Q: The target is a putative DNA replication protein from Cequinquevirus: MNKGYYAIIPANVRYDKDLPANAKLLYGEITTLRDDNGCCWASNSYFGNLYGVSNKSVSRWIKALVDKGYITSEIVYKENTKEIIHRCIKVLGSLD

The starting nanobody, numbered sequentially along its chain, is: EVQLVESGGGLVQPGGSLRLSCAASGRIEDFDILGWFRQAPGQEREFVALINVATDVTDYSDSAKGRFTISRDNAKNTVYLQMNSLKPEDTGVYFCAAVKTGYGYKKYWGQGTQVTVSS

Modelled complex:
Amino acid sequence: MNKGYYAIIPANVRYDKDLPANAKLLYGEITTLRDDNGCCWASNSYFGNLYGVSNKSVSRWIKALVDKGYITSEIVYKENTKEIIHRCIKVLGSLD
Amino acid sequence: EVQLVESGGGLVQPGGSLRLSCAASGRIEDFDILGWFRQAPGQEREFVALINVATDVTDYSDSAKGRFTISRDNAKNTVYLQMNSLKPEDTGVYFCAAVKTGYGYKKYWGQGTQVTVSS
């Protein structure tokens, strides 16, 4: 039986009173999309279309997660250029 | 265990088109995400396109937007990448990917198909 199609939101994020509810859902989506390097490459437009919200709303929720230290967000450039390849969002571990 | 096999790569002139196929050994509707990545020599593997299986929402890298289209045919268990207006910068090995999160996180990759765009 296939049980895919769900997002996992850990308790430290799920119960964070300073996070908007949709930021918690976004955290779960980010964890499902990580590549082999732990990098989530999906655009704000993807998340916005998925949840029926604006790109600005998605940006606001990403910022909330960054400000809380749950994720990082950085721009990846083509080697030795200023050409942007993609944004890389990584989930930060609570313990190393 | 699911296997992914890409085909449809080749040599094409700038401005040309190719359609890549990714045949799966299992049902593609059982995955969460289907996608395409590419890798040029000396570069890291780069995101190109994805489709969310539950919603059919798609996403594309900035370099792919407007030129590439991801699609799927569940009856044939095949994922496609239609590539139009090809540029030399699109040269690389193209990989099909699938993600399944039920009963633990699993990611599957194909072996890749070479795309070369040169005049």

A: Every structure and outcome here is a computed prediction, and none is a laboratory measurement.

Q: The first step makes two swaps in the binder, Ile33Val in CDR1 and Val57Leu in CDR2. Ile33 rests on target Leu33, and Val57 on target Tyr46, Asn49 and Leu50. What happens?

A: Predicted affinity holds level, so the starting design remains the parent. Val33 still reaches target Leu33, while Leu57 keeps Asn49 and Leu50 but loses Tyr46. A salt bridge to target Asp36 passes from binder Lys107 to Arg45, and gains and losses may simply cancel.

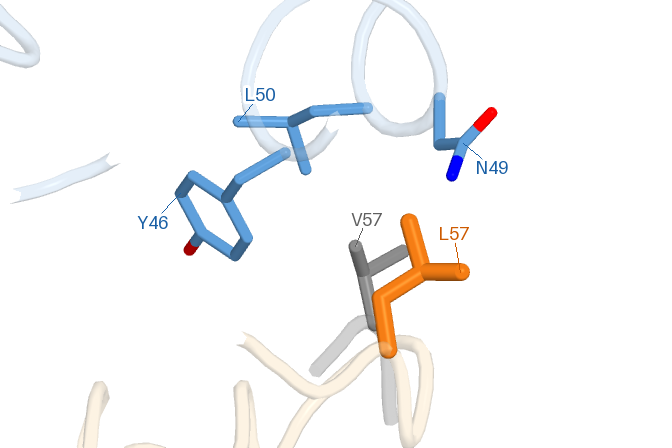
Val57Leu beside target Tyr46, Asn49 and Leu50, with the old side chain gray, the new one orange and target residues blue. Here and below, any dashes link polar atoms that lie close in one sampled model; the description keeps to bonds found in a majority of the models.

Q: What about Phe31Leu in CDR1, where the backbone hydrogen-bonds to target Tyr5?

A: This is expected to be a stronger binder, and it becomes the parent. Leu31 has no consistent partner, and some packing on target Trp41 and Ile85 disappears, so the contacts don't explain the gain.

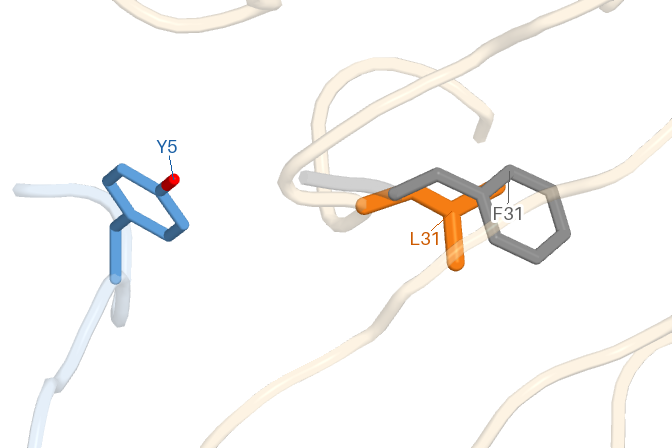
Phe31Leu near target Tyr5.

Q: Next door, binder Asp32 lies against target Tyr5. How does Asp32Phe fare?

A: Predicted affinity falls, and the swap is dropped. The binder has no reliable placement on the target, perhaps because a bulky ring fits poorly where a short, charged side chain sat.

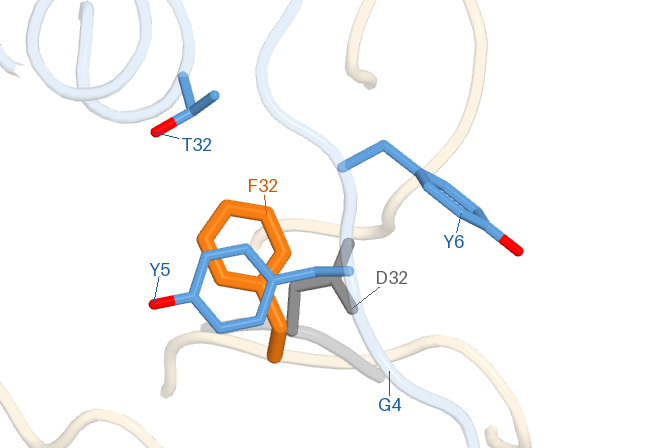
Asp32Phe with target Gly4, Tyr5, Tyr6 and Thr32.

Q: And Asp32Glu, at that same Tyr5 contact, with Val53Thr at a CDR2 position lacking a regular partner?

A: The pair is expected to make a weaker binder, again with an uncertain pose, so the parent stays. Glutamate preserves the charge, which hints that aspartate's shortness matters, though Thr53 could share the blame.

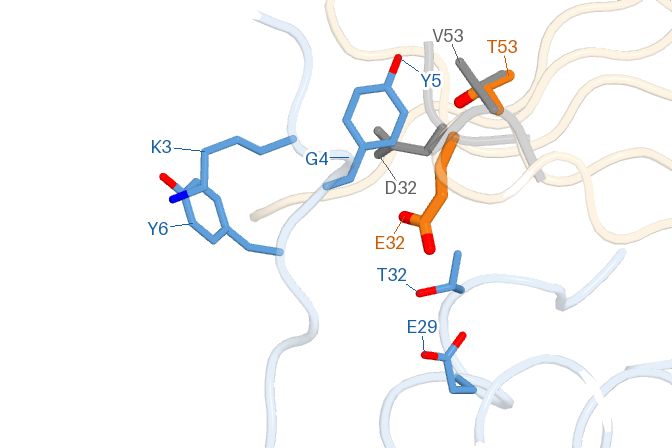
Asp32Glu and Val53Thr with target residues including Tyr5, Tyr6 and Thr32.

Q: Now come Leu50Tyr in CDR2 and Thr101Trp in CDR3. Binder Leu50 touches target Tyr46, while Thr101 packs against target Tyr5 and Tyr6 and hydrogen-bonds to the Tyr6 backbone.

A: Predicted affinity falls sharply, and neither swap is kept. No dependable pose emerges. Either large ring could crowd the interface, and tryptophan also lacks threonine's hydroxyl.

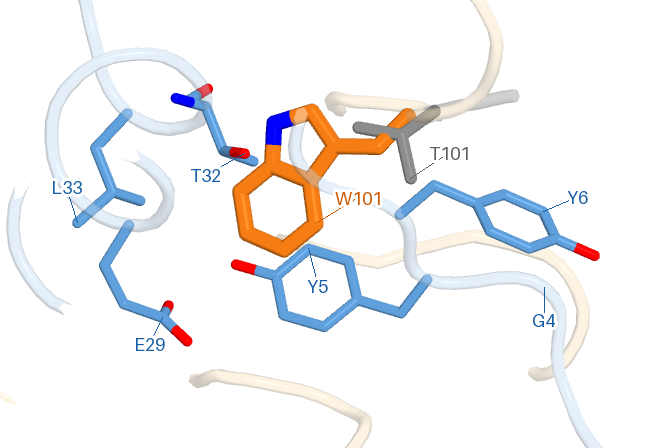
Thr101Trp laid onto the parent's pose, near target Tyr5, Tyr6 and Thr32.

Q: What if binder Leu50, on target Tyr46, changes by Leu50Met, alongside Lys107Leu? Lys107, in CDR3, leans on target Asp35 and hydrogen-bonds to the backbone of Arg34 and Asp35.

A: The result is expected to be a much stronger binder and is the new parent. Met50 reaches target Leu33, Trp41, Ala42 and Tyr46, suggesting that its flexible chain fills this hydrophobic patch well. Leu107 retains only the Asp35 packing, while binder Phe37 regains target Trp41 and Tyr105 bonds to the target Arg34 backbone. Neither swap can be credited alone.

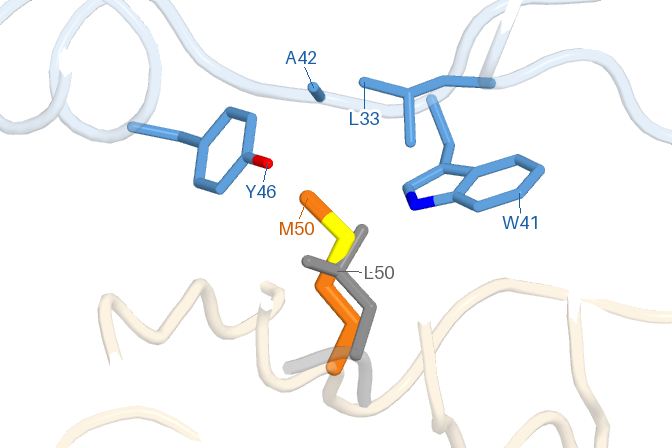
Leu50Met among target Leu33, Trp41, Ala42 and Tyr46.

Q: The next step combines Asn52Ser in CDR2 with Tyr105Ile in CDR3. Asn52 touches and hydrogen-bonds to target Tyr46. Tyr105 lies on target Thr32 and Arg34, bonding to the latter's backbone.

A: There is a steep fall in predicted affinity, so the parent stands. The pose becomes uncertain. Serine may be too short to reach Tyr46, and isoleucine's side chain cannot hydrogen-bond, so either could be responsible.

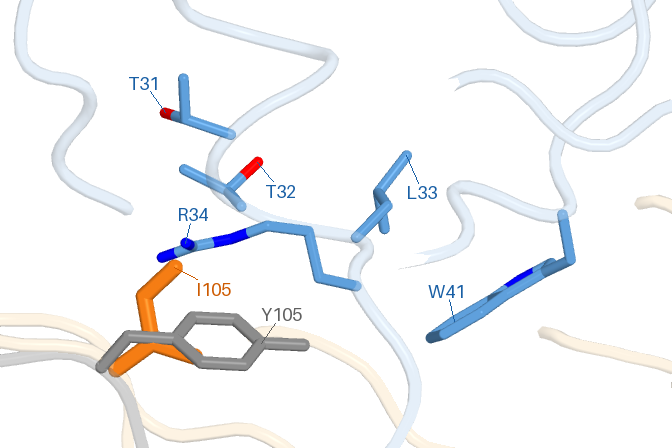
Tyr105Ile laid onto the parent's pose, beside target Thr32, Leu33 and Arg34.

Q: What does Tyr105Phe do alone at that contact with target Thr32 and Arg34?

A: It is expected to be a far weaker binder and is set aside. Phe105 keeps Thr32 but loses both the packing and the hydrogen bond at Arg34. Only the hydroxyl is missing, so that polar tip probably anchors the loop.

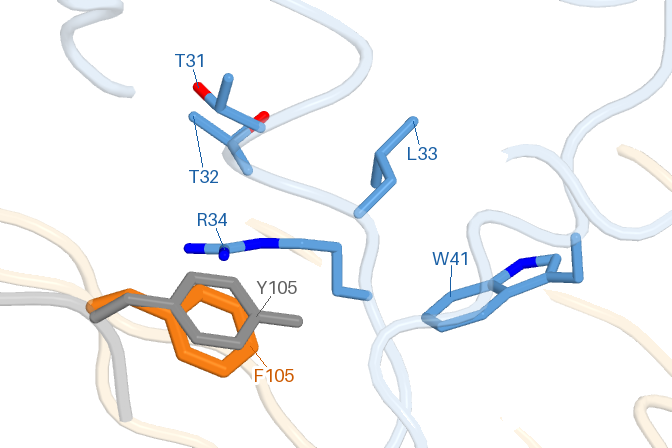
Tyr105Phe beside target Thr32, Leu33 and Arg34.

Q: How about Asn52Gln with Leu107Lys? Asn52 bonds to target Tyr46, and Leu107 sits against target Asp35.

A: Predicted affinity falls a long way, leaving the parent in place. No trustworthy pose is found. Earlier designs dock with Lys107, so suspicion leans toward the longer Gln52, though this step doesn't isolate it.

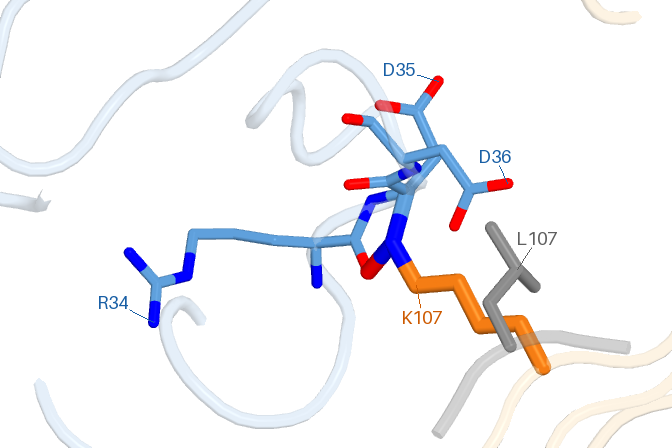
Leu107Lys near target Arg34, Asp35 and Asp36.

Q: Binder Tyr105 still touches target Thr32 and Arg34 and bonds to the Arg34 backbone. What does Tyr105Arg bring?

A: Predicted affinity rises, and this becomes the parent. Arg105 keeps the Thr32 packing and the backbone bond, and binder framework Glu44 gains a hydrogen bond to target Asn37. A long hydrogen-bond donor seems to suit the site, despite the like charge of target Arg34 nearby.

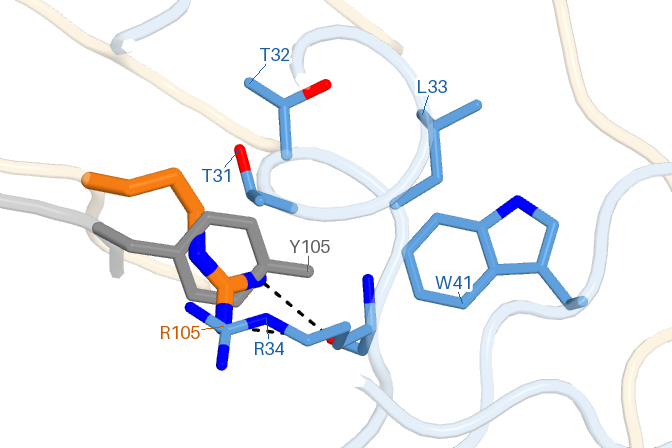
Tyr105Arg beside target Thr32, Leu33 and Arg34.

Q: Next are Thr55Ile and Arg105His. Thr55, in CDR2, rests on target Leu50, and Arg105 holds target Thr32 and the Arg34 backbone.

A: A much weaker binder is expected, so both are discarded. Ile55 and His105 keep those contacts and the charge repulsion goes, but binder Ile33 loses target Tyr5, and the Glu44 bond vanishes. The Arg34 bond apparently does not guarantee a good fit, though which swap hurts is unclear.

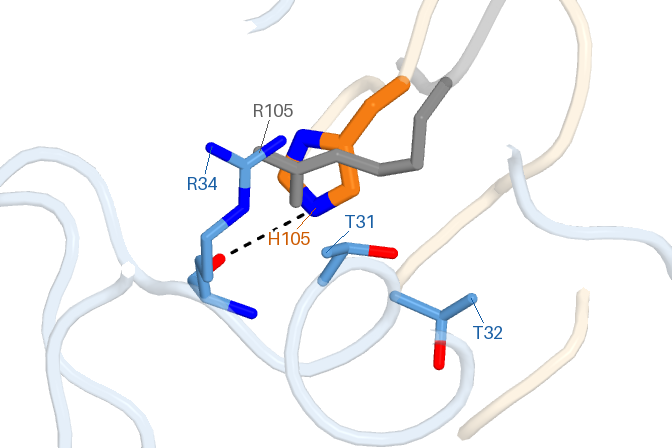
Arg105His with target Thr31, Thr32 and Arg34.

Q: What about Val57Ile with Gly102Ser? In this parent, Val57 contacts target Tyr46 and Leu50, and Gly102 in CDR3 grazes target Tyr6.

A: Together they are expected to give a stronger binder, and both carry forward. Ile57 adds target Asn49, while Ser102 only brushes target Gly4 and Tyr6. Binder Thr101 gains target Thr32, and Thr55 slips off target Leu50. Isoleucine may cover the target helix better while keeping valine's branching, but serine could also contribute.

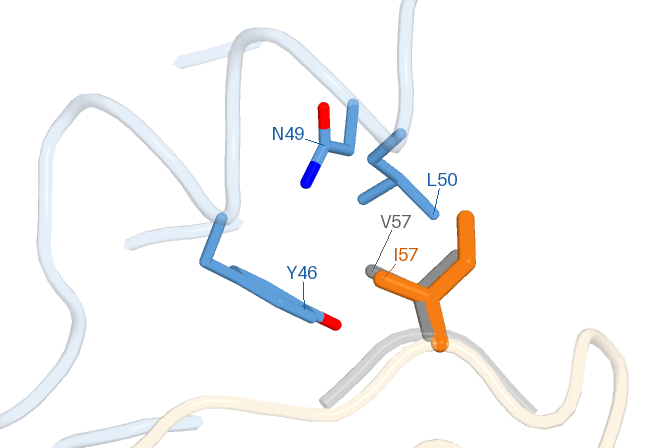
Val57Ile against target Tyr46, Asn49 and Leu50.

Q: Ala54Gln and Asp59Leu both lie in CDR2. Ala54 skims target Met1 and Asn2. Asp59 touches target Tyr46 and hydrogen-bonds to both the side chain and backbone of Ser43.

A: Predicted affinity falls heavily, and the parent is unchanged. The binder finds no convincing pose. Leucine cannot replace the carboxylate's bonds to Ser43, the likelier cause, although Gln54 isn't cleared.

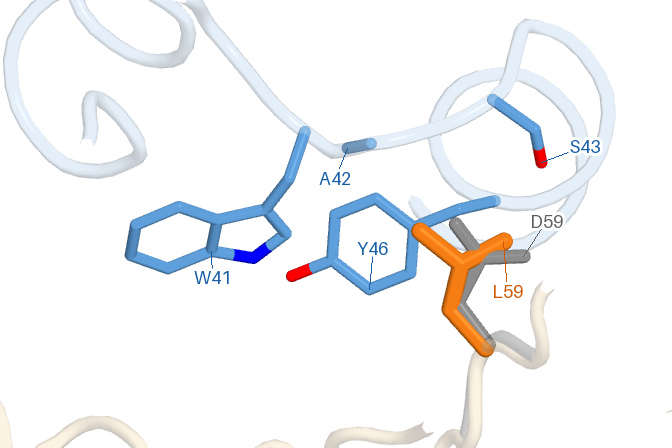
Asp59Leu laid onto the parent's pose, near target Trp41, Ser43 and Tyr46.

Q: In CDR3, Ser102 lightly touches target Gly4 and Tyr6, and Leu107 meets target Asp35. What comes of Ser102Arg with Leu107Gly?

A: This design is expected to be a far weaker binder and is not kept. Arg102 settles against Tyr6, but Gly107 has no lasting contact, and binder Val99 loses target Trp41. Glycine may loosen the loop, though arginine's bulk could also disturb it.

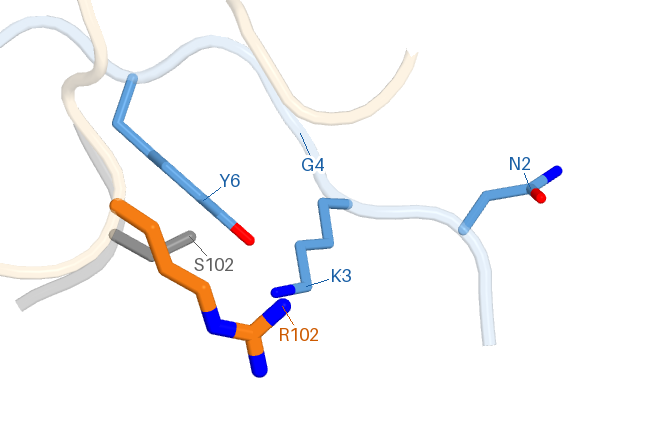
Ser102Arg near target Asn2, Lys3, Gly4 and Tyr6.

Q: And Thr58Trp in CDR2, where threonine has only a glancing contact with target Tyr46?

A: Predicted affinity is essentially unchanged, so Thr58 stays. Tryptophan makes equally little contact, suggesting that this side chain points away from the interface.

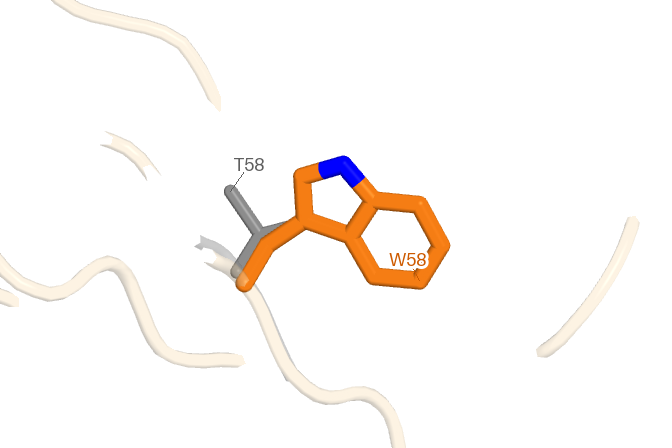
Thr58Trp, with no target residue close enough to be drawn.

Q: Binder Asp59 bonds to target Ser43 and rests on Tyr46. What does Asp59Lys do?

A: The fall in predicted affinity is large, and Asp59 is retained. No reliable pose remains. Lysine is longer, oppositely charged and unable to accept hydrogen bonds with its side chain. Together with the leucine result, this suggests that Ser43 needs a short acceptor.

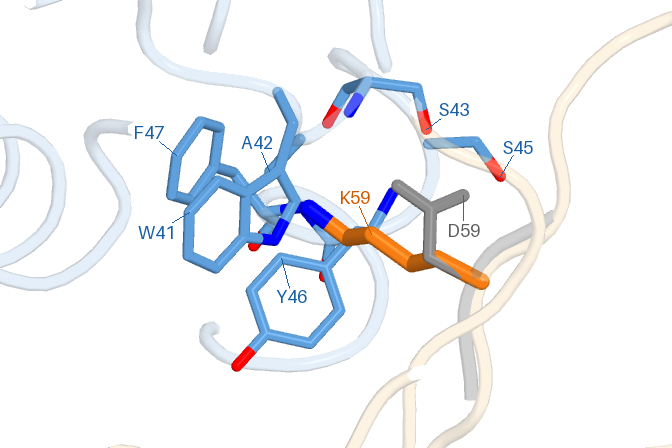
Asp59Lys laid onto the parent's pose, near target Trp41, Ser43 and Tyr46.

Q: What of Glu29Gln in CDR1 with Val53Thr in CDR2? Both old residues just graze target Asn2.

A: Predicted affinity stays about level, and the parent remains. Neither new residue holds a steady contact, so both positions look peripheral. Tolerance of Thr53 here also points toward Glu32 as the trouble in that earlier pair.

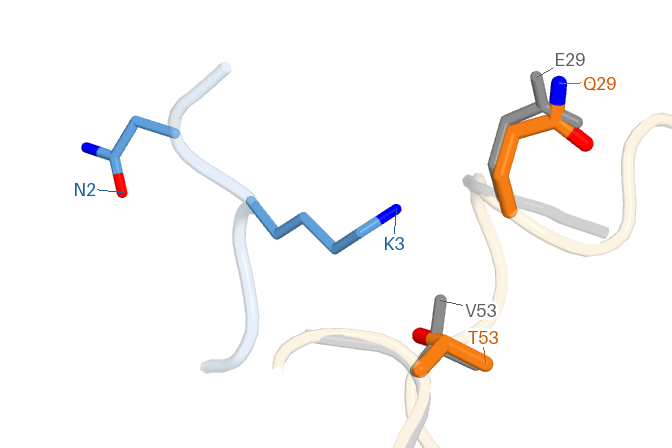
Glu29Gln and Val53Thr near target Asn2 and Lys3.

Q: Now Thr55Arg comes with Thr101Ile. Thr55 skims target Leu50. Thr101 sits against target Tyr5, Tyr6 and Thr32 and hydrogen-bonds to the backbone of Gly4 and Tyr6.

A: They are expected to make a much weaker binder and are dropped. Arg55 still hardly reaches Leu50. Ile101 keeps Tyr5 and Thr32 but loses Tyr6 and the hydrogen bonds, and binder Ile33, Val99 and Arg105 also shed contacts. The missing hydroxyl is a plausible cause, though Arg55 may contribute.

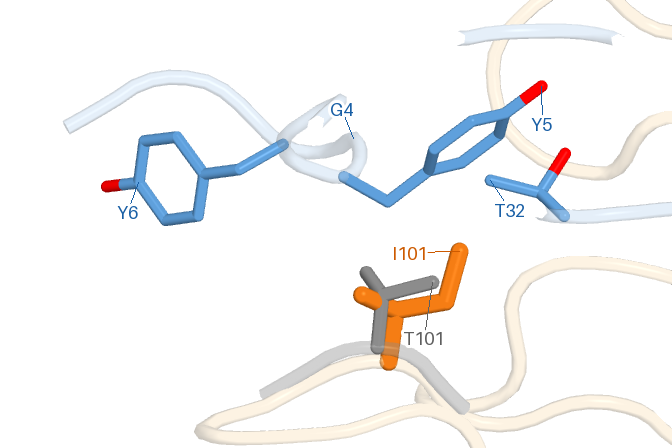
Thr101Ile among target Gly4, Tyr5, Tyr6 and Thr32.

Q: How does Ala54Leu fare in CDR2, where alanine brushes target Met1 and Asn2?

A: Predicted affinity scarcely moves, so Ala54 stays. Leucine finds no stable partner, perhaps because the end of the target chain offers little to pack against.

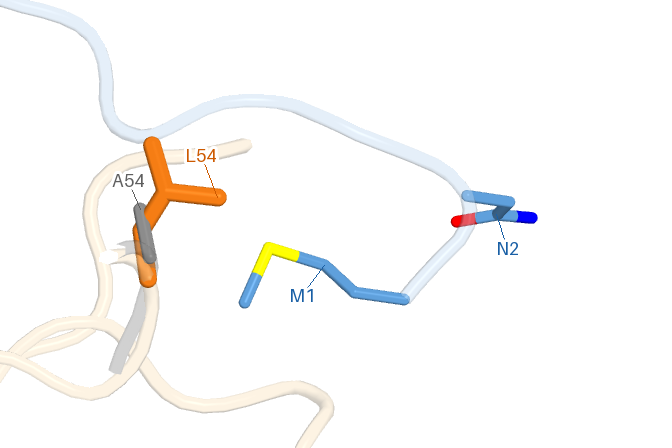
Ala54Leu near target Met1 and Asn2.

Q: Which design is best overall?

A: The current parent, carrying Phe31Leu, Leu50Met, Val57Ile, Gly102Ser, Tyr105Arg and Lys107Leu, has a confidently modelled interface and is expected to be a much stronger binder than the start. Its sequence is: EVQLVESGGGLVQPGGSLRLSCAASGRIEDLDILGWFRQAPGQEREFVAMINVATDITDYSDSAKGRFTISRDNAKNTVYLQMNSLKPEDTGVYFCAAVKTSYGRKLYWGQGTQVTVSS

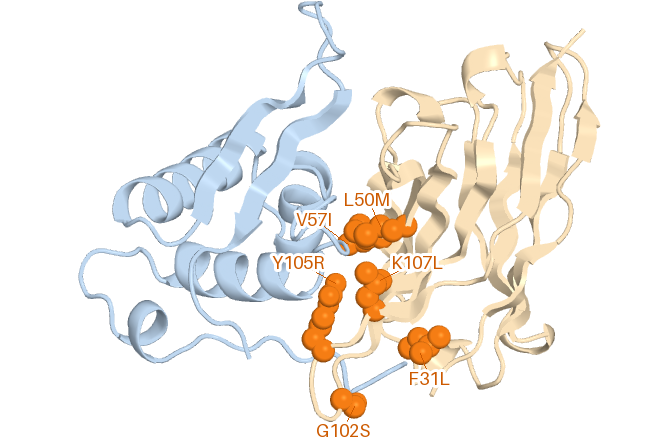
The final complex, with the target pale blue, the binder pale orange and side chains that differ from the start as orange spheres.

Q: What does this target want from a binder?

A: The predictions favor hydrophobic cover for target Leu33, Trp41 and the helix bearing Tyr46 and Leu50. Flexible Met50 and branched Ile57 supply it, supported by binder Ile33, Phe37, Phe47 and Val99, though both arrived in paired swaps.

Around that patch, they favor precisely placed polar groups: short Asp59 at target Ser43, Asn52 at Tyr46, Thr101 at the Gly4 and Tyr6 backbone, and short Asp32 by Asn2 and Tyr5. Binder position 105 does best with a long donor, arginine ahead of tyrosine, at the target Arg34 backbone. Leu107 and Trp109 cover target Asp35 and Asp36.

They argue against bulk at binder position 32, lysine at 59 and phenylalanine at 105. Less certainly, they disfavor large rings at 50 or 101, nonpolar side chains at 59 or 101, resizing Asn52, and glycine at 107. The swaps tried at 29, 53, 54 and 58 offer no predicted gain.